The target is a bacterial DEAD box helicase protein containing a DbpA/CsdA RNA-binding domain.

Target sequence: MEDVTRNKPAFKEKMNKRPTLKKSKSEQLNKQIMKLYFNGGKKKKLRAVDFVGTIAKIDGLAVEDIGIITIQDTASFVEILNGKGPLVLETMKHTKVKGKLLKVYEANKK

Starting nanobody, numbered sequentially along the chain: DVQLVESGGGLVQPGGSLRLSCAASESIFSDYDMAWYRQGPGEQRELVAVIADDGITVYADSVKGRFTISRDNAKNMVYLLMSNLRPEDTAVYYCNRMTAGPWGQGTQVTVSS

Predicted starting complex, target first:
Amino acid sequence: MEDVTRNKPAFKEKMNKRPTLKKSKSEQLNKQIMKLYFNGGKKKKLRAVDFVGTIAKIDGLAVEDIGIITIQDTASFVEILNGKGPLVLETMKHTKVKGKLLKVYEANKK
Amino acid sequence: DVQLVESGGGLVQPGGSLRLSCAASESIFSDYDMAWYRQGPGEQRELVAVIADDGITVYADSVKGRFTISRDNAKNMVYLLMSNLRPEDTAVYYCNRMTAGPWGQGTQVTVSS
Repeated sequence: MEDVTRNKPAFKEKMNKRPTLKKSKSEQLNKQIMKLYFNGGKKKKLRAVDFVGTIAKIDGLAVEDIGIITIQDTASFVEILNGKGPLVLETMKHTKVKGKLLKVYEANKK
Repeated sequence: DVQLVESGGGLVQPGGSLRLSCAASESIFSDYDMAWYRQGPGEQRELVAVIADDGITVYADSVKGRFTISRDNAKNMVYLLMSNLRPEDTAVYYCNRMTAGPWGQGTQVTVSS
């Protein structure tokens, strides 16, 4: 409880000490990326800017934490980078995009 | 099949400017958002800027005030004007229609003295 609320510079600092980059970049990137599915797309007049604007307002998120976005007719997919996917997934379950509350899931594509 | 061809990259000194262009093999006049992404060595592609069909734009914080995305629907072109370039802007830059589809080869931007 209290140890979770402490500033975690050491935790972030360890993740950011990788100028030496001793571990596989591919493994580290995979651990930091979550692809989200939303049950709305162009037919609901949703646009990439609507998702970006909403997600970037989440505390701890910025536009650079957002990866590839794909807007389809009835679905949208948004990559969340830097290990912030779980925060976005939980937050977006109850946050409207362009005034619409969308179902959101992790898109575990194989 | 839509093909996107990026161009305008190059080697530039810190503080310099470049204008990237994105040409489509087919029309991009329909209701598509267009974006620029960039990918540094060994990194994932990250979003740099988005321009909606009505001209609304969004930028990554790291490029706000330095980069400008624009589109010219009559020429089927999207642009990224990059100014006050920094070494950390070094990457391959890609445009994308944000719906799906193949990526182009991108255009390399290298900011180095």

Nothing here was measured in a laboratory: every structure is computed, and every effect is a prediction.

What happens when the binder takes Y to W at position 32 in CDR1 and Y to W at position 59 in CDR2? Predicted affinity decreases sharply. The two tyrosines only graze the target, Y32 at its K42 and Y59 at its V63, yet the variant cannot be placed reliably. The larger rings may be hard to accommodate, but neither can be blamed separately.

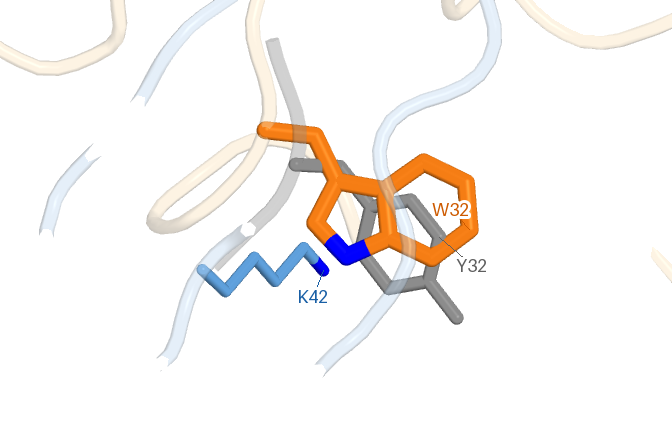
Y to W at binder position 32 beside target K42, with the old side chain gray, the new one orange and target residues blue. Throughout, dashed lines are the polar contacts of just the one model drawn; the text follows the consensus of the predictions, so the two can differ.

How does the starting design respond to D to A at position 33 in CDR1, with I to T at position 56 in CDR2? It is predicted to bind far more weakly, with no dependable docking arrangement. Binder D33 rests against A48 in a target helix and hydrogen-bonds to its backbone, which an alanine side chain cannot do. Binder I56 only brushes target R47 and V49, so the lost hydrogen bond is the likelier cause.

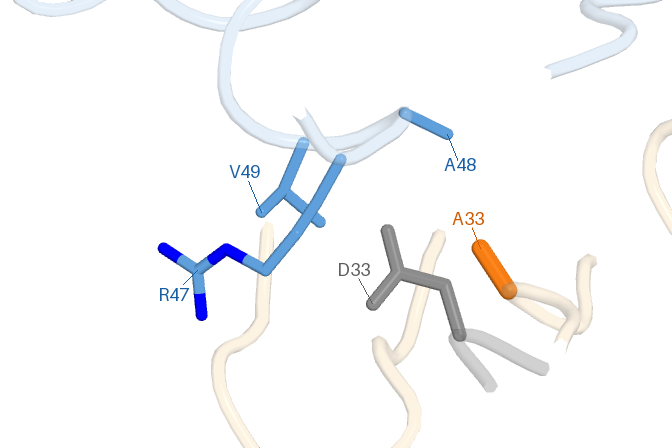
D to A at binder position 33, with target R47, A48 and V49.

What if I to T at position 56 comes instead with D to G at position 31 in CDR1? Predicted affinity increases, and this variant becomes the working design. Position 31 has no lasting target contact before or after, and T56 brushes target R47 and V49 as isoleucine did. Binder D53 even loses its salt bridge to target R47, so the contacts do not explain the gain. Still, threonine is tolerated here, which points further toward A33 as the previous variant's problem.

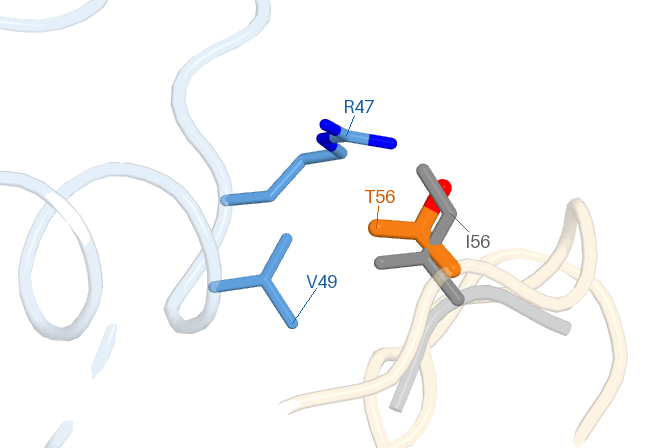
I to T at binder position 56, with target R47 and V49.

What does Y to N at position 32 do by itself? It is predicted to destabilize the complex greatly. The light touch on target K42 disappears and the binder shifts. In its framework, Y37 loses a hydrogen bond to the backbone of target I69, Q44 leaves target I33, and L47 stops pressing on target I66. In this setting the tyrosine may help position the binder more than its own contact suggests.

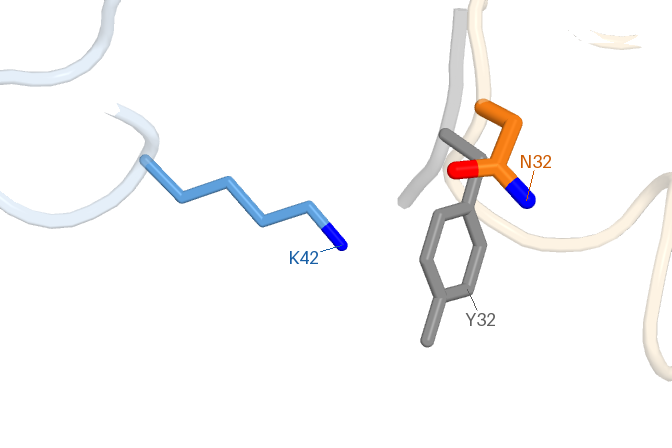
Y to N at binder position 32, with target K42.

How do D to L at position 33 and V to S at position 50 in CDR2 fare together? The pair is predicted to be strongly deleterious, and the binder's placement becomes uncertain. Leucine cannot reproduce the hydrogen bond from D33 to the backbone of target A48, while serine removes nonpolar surface that lay against target V49. Either mismatch could account for the result.

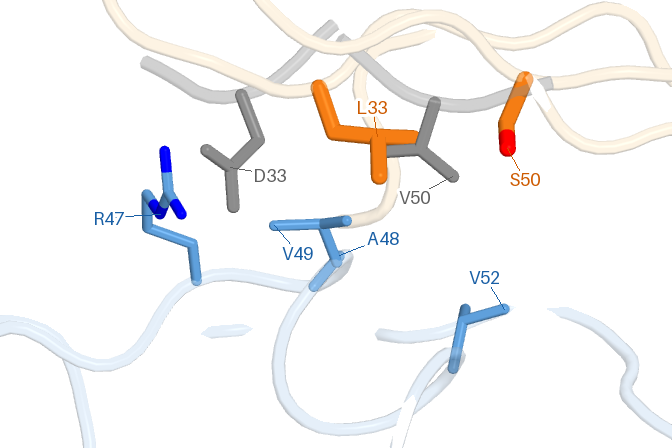
D to L at binder position 33 and V to S at position 50, with target R47, A48, V49 and V52.

What follows from D to S at position 33 together with T to I at position 56? The variant is predicted to bind more weakly. Where D33 sat against target R47 and A48 and bonded to the A48 backbone, S33 only skims those residues and V49. The restored isoleucine makes the same faint contacts as threonine. Serine is probably too short to stand in for aspartate, although undoing the earlier replacement may also contribute.

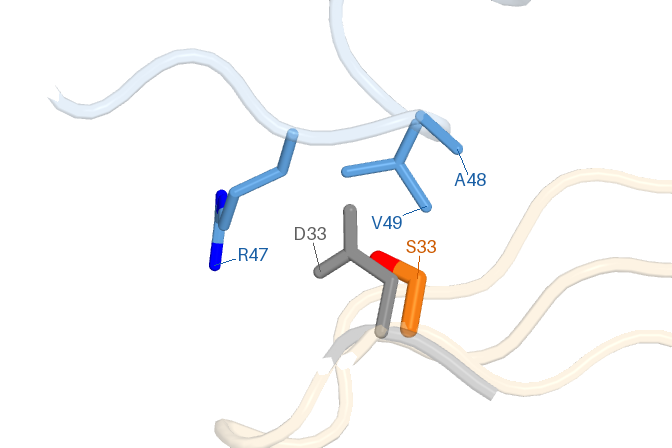
D to S at binder position 33, with target R47, A48 and V49.

What is the effect of two CDR2 replacements, A to L at position 52 and D to Q at position 54? Predicted affinity falls steeply, and no trustworthy binding mode emerges. Binder A52 lies against target V49, where leucine may not have room. Binder D54 forms a salt bridge with R47 in the adjoining target loop, and glutamine lacks the charge to keep it.

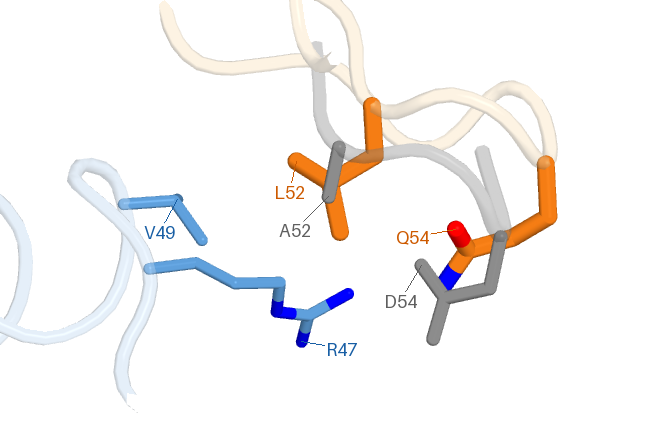
A to L at binder position 52 and D to Q at position 54, with target R47 and V49.

What comes of A to G at position 100 in CDR3? This single replacement is predicted to stabilize the complex, and it joins the working design. Alanine lightly touches T70, on a target strand, and target Q72, while glycine keeps only the touch on T70. With no new contact at this position to explain the gain, one possibility is that glycine lets the loop settle more comfortably beside the strand.

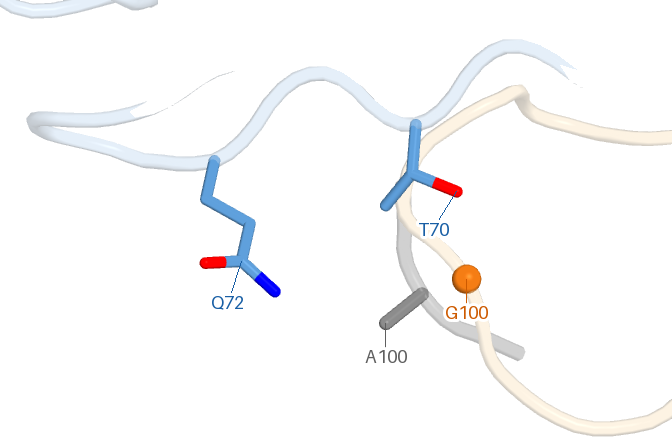
A to G at binder position 100, with target T70 and Q72.

How does V to Y at position 58 in CDR2 compare? It is predicted to be about neutral, so valine stays. Tyrosine keeps the contacts with target V49 and V52 and reaches G53 on the same helix. Meanwhile binder D33 trades contact with target R47 for V49, and binder S62 loses a hydrogen bond to target E64. There seems to be room for a ring, but its gains may be offset elsewhere.

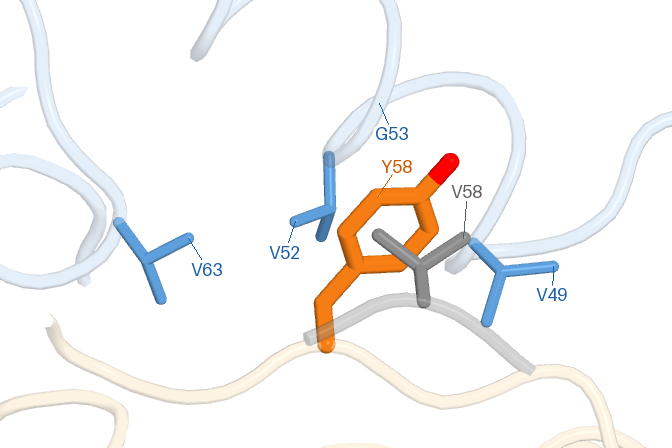
V to Y at binder position 58, with target V49, V52, G53 and V63.

What happens with D to N at position 33 and A to E at position 52? The binder is predicted to hold on much more weakly, and its position is unresolved. Asparagine keeps aspartate's size but gives up the negative charge that should suit the backbone NH groups at the start of the target helix. Glutamate puts a long, charged side chain where alanine fitted against target R47 and V49, with acidic target D50 nearby. The two effects cannot be separated.

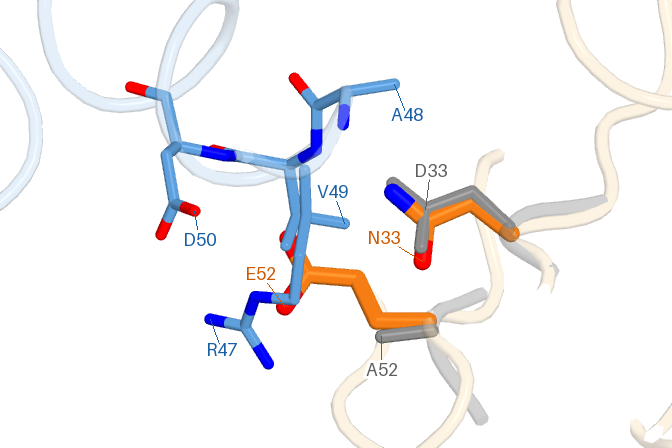
D to N at binder position 33 and A to E at position 52, laid onto the earlier design's pose, with target R47, A48, V49 and D50.

And A to L at position 52 combined with M to R at position 98 in CDR3? A large decrease in affinity is predicted, again without a credible placement. Binder M98 lies against target A48 and I69, and its backbone hydrogen-bonds to that of target I71. Arginine would bring charge into this nonpolar spot, while leucine may crowd target R47 and V49.

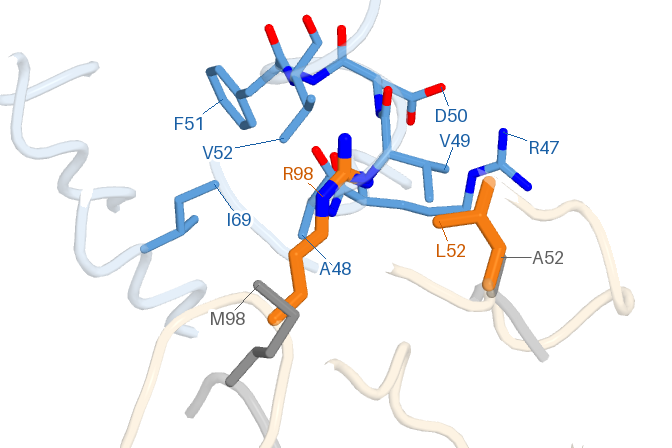
M to R at binder position 98 and A to L at position 52, laid onto the earlier design's pose, with target residues including R47, A48, V49 and I69.

What results from Y to N at position 32 alongside V to H at position 58? The combination is predicted to be highly destabilizing. In the working design Y32 now rests on target K42, and asparagine gives that up. H58 touches target V52 and G53 but leaves V49. Binder G31 and Y37 lose hydrogen bonds to target K42 and I69 respectively, and binder D33 slides from target A48 toward V49. Since N32 fared poorly alone, histidine need not be responsible.

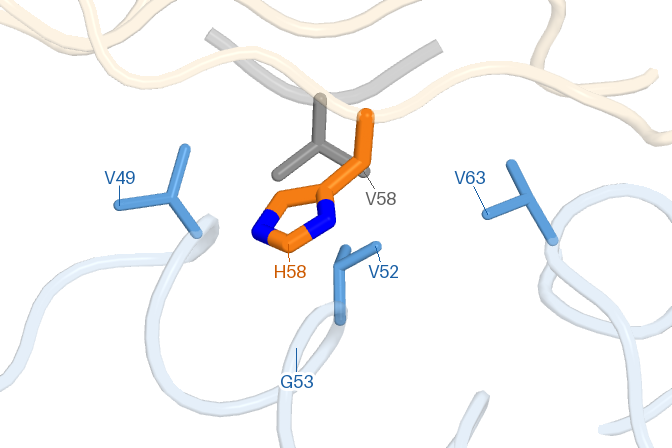
V to H at binder position 58, with target V49, V52, G53 and V63.

What about D to S at position 33 with T to S at position 56? Predicted binding is far weaker. S33 again lacks the hydrogen bond to the backbone of target A48 and only grazes R47 and A48, while S56 keeps threonine's faint contacts with target R47 and V49. The clearest change is at position 33, which suggests that this is where the loss arises.

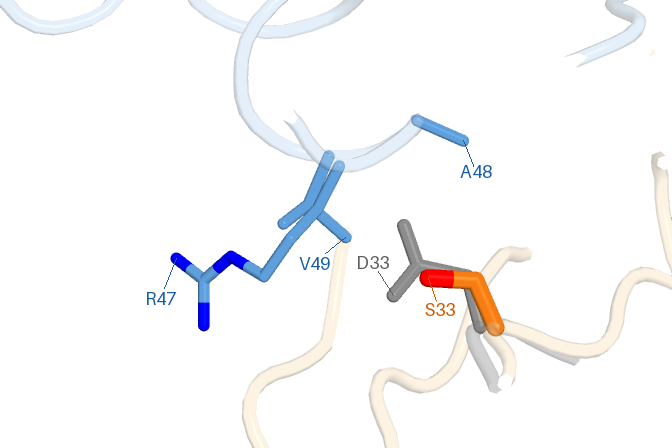
D to S at binder position 33, with target R47, A48 and V49.

How does Y to N at position 32 behave with D to E at position 53 in CDR2? The pair is predicted to be beneficial, and both replacements enter the working design. Neither new residue holds a steady target contact, and the binder shifts. Its Y32 and G31 contacts with target K42 go, as do those of its D33 with target R47 and its Y37 with target I68. Binder V50 gains target V52, and binder E46 meets target E64 despite their like charges.

These contacts do not clearly explain the gain. N32 belonged to two much poorer variants and E53 is not tested alone, so the benefit may depend on the combination and the shifted fit.

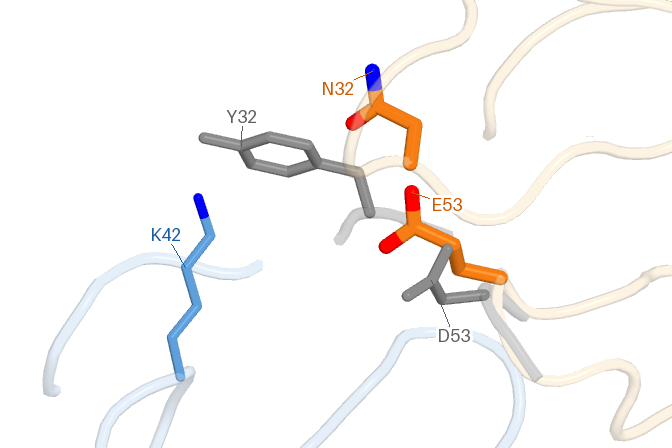
Y to N at binder position 32 and D to E at position 53, with target K42.

What do D to L at position 33 and V to I at position 50 do to this working design? They are predicted to weaken binding greatly, leaving the docking uncertain. Binder D33 now hydrogen-bonds to the backbone of both target A48 and V49, which leucine's side chain cannot do. Isoleucine preserves the nonpolar character of V50 against target V49 and V52, so L33 is the stronger suspect, though the extra bulk could matter.

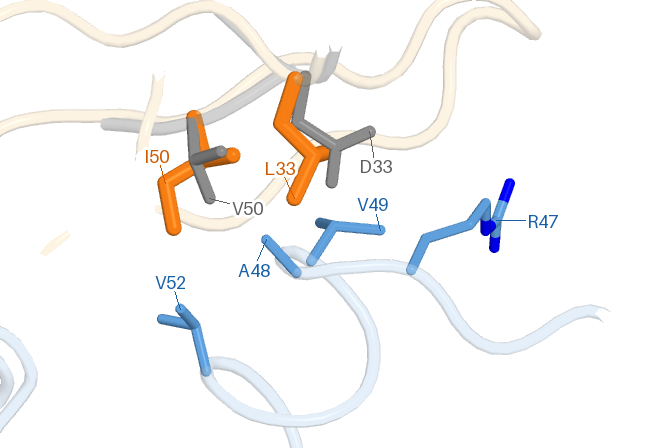
D to L at binder position 33 and V to I at position 50, laid onto the earlier design's pose, with target R47, A48, V49 and V52.

What is the outcome of A to G at position 52 with Y to W at position 59? Predicted affinity drops a long way. Alanine's methyl group fits against target R47 and V49, whereas glycine only just reaches V49. Tryptophan grazes target V63 as tyrosine did. Removing the methyl may leave a gap, but W59 also appeared in an earlier poor variant and could share the blame.

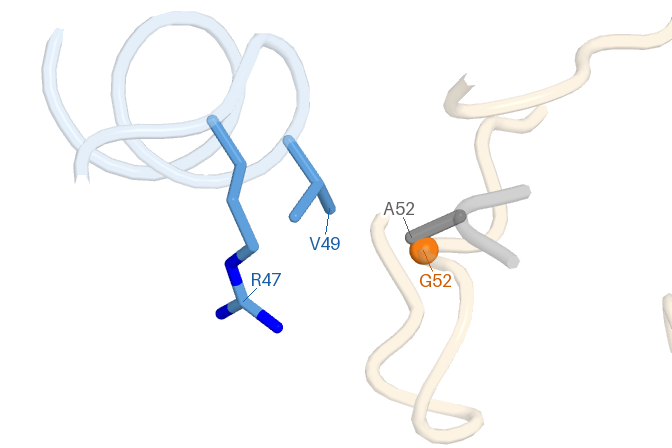
A to G at binder position 52, with target R47 and V49.

How do D to S at position 33 and T to A at position 56 compare with the working design? They are predicted to be severely deleterious, and the complex cannot be modelled with confidence. Serine probably cannot maintain the bonds from D33 to the backbone of target A48 and V49. Binder T56 by now hydrogen-bonds to target R47 and leans on V49, and alanine removes its hydroxyl and some of its bulk.

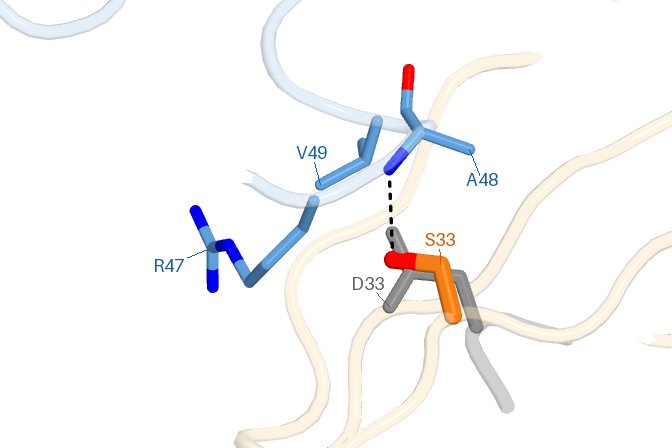
D to S at binder position 33, with target R47, A48 and V49.

The best design overall carries D to G at position 31, Y to N at 32, D to E at 53, I to T at 56 and A to G at 100. It is predicted to bind far more tightly than the starting nanobody, and its interface is modelled with confidence.

Final sequence: DVQLVESGGGLVQPGGSLRLSCAASESIFSGNDMAWYRQGPGEQRELVAVIAEDGTTVYADSVKGRFTISRDNAKNMVYLLMSNLRPEDTAVYYCNRMTGGPWGQGTQVTVSS

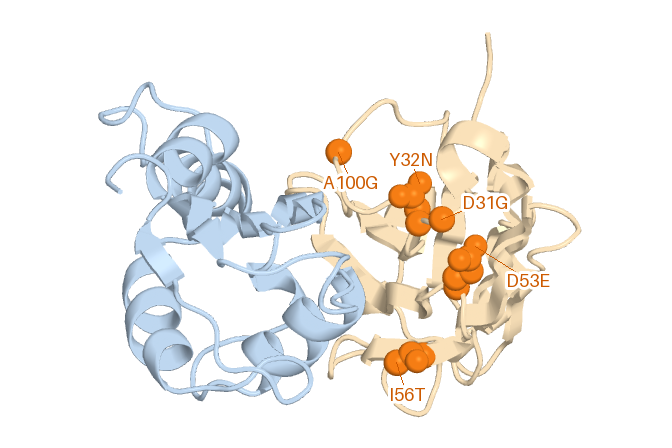
The whole final complex, with the target pale blue, the binder pale orange and the side chains that differ from the start shown as orange spheres.

The predictions favor a binder built around target R47 and the helix that follows it. Aspartate at binder position 33 bonds to the backbone of target A48 and V49, and every variant that replaces it fares worse, although each also carries a second replacement. Target R47 is served by a negative charge at binder position 54 and a threonine hydroxyl at 56.

Nonpolar side chains cover the neighboring surface. Binder V50, A52 and V58 meet target V49 and, between them, V52. Framework L47 and A60 meet target V63, and binder M98 spans target A48 and I69. Position 52 appears to want alanine, since variants with larger or smaller residues there all lose predicted affinity, while position 58 also accepts tyrosine. At the edge, glycine at binder position 100 is the only gain traced to a single replacement.

The predictions argue against losing the carboxylate at binder position 33 and, more tentatively, against bulk at 52, a polar residue at 50, a charge at 98 or tryptophan at 32 and 59. Asparagine at 32 is favored only in the company of glutamate at 53, so those replacements are best kept together.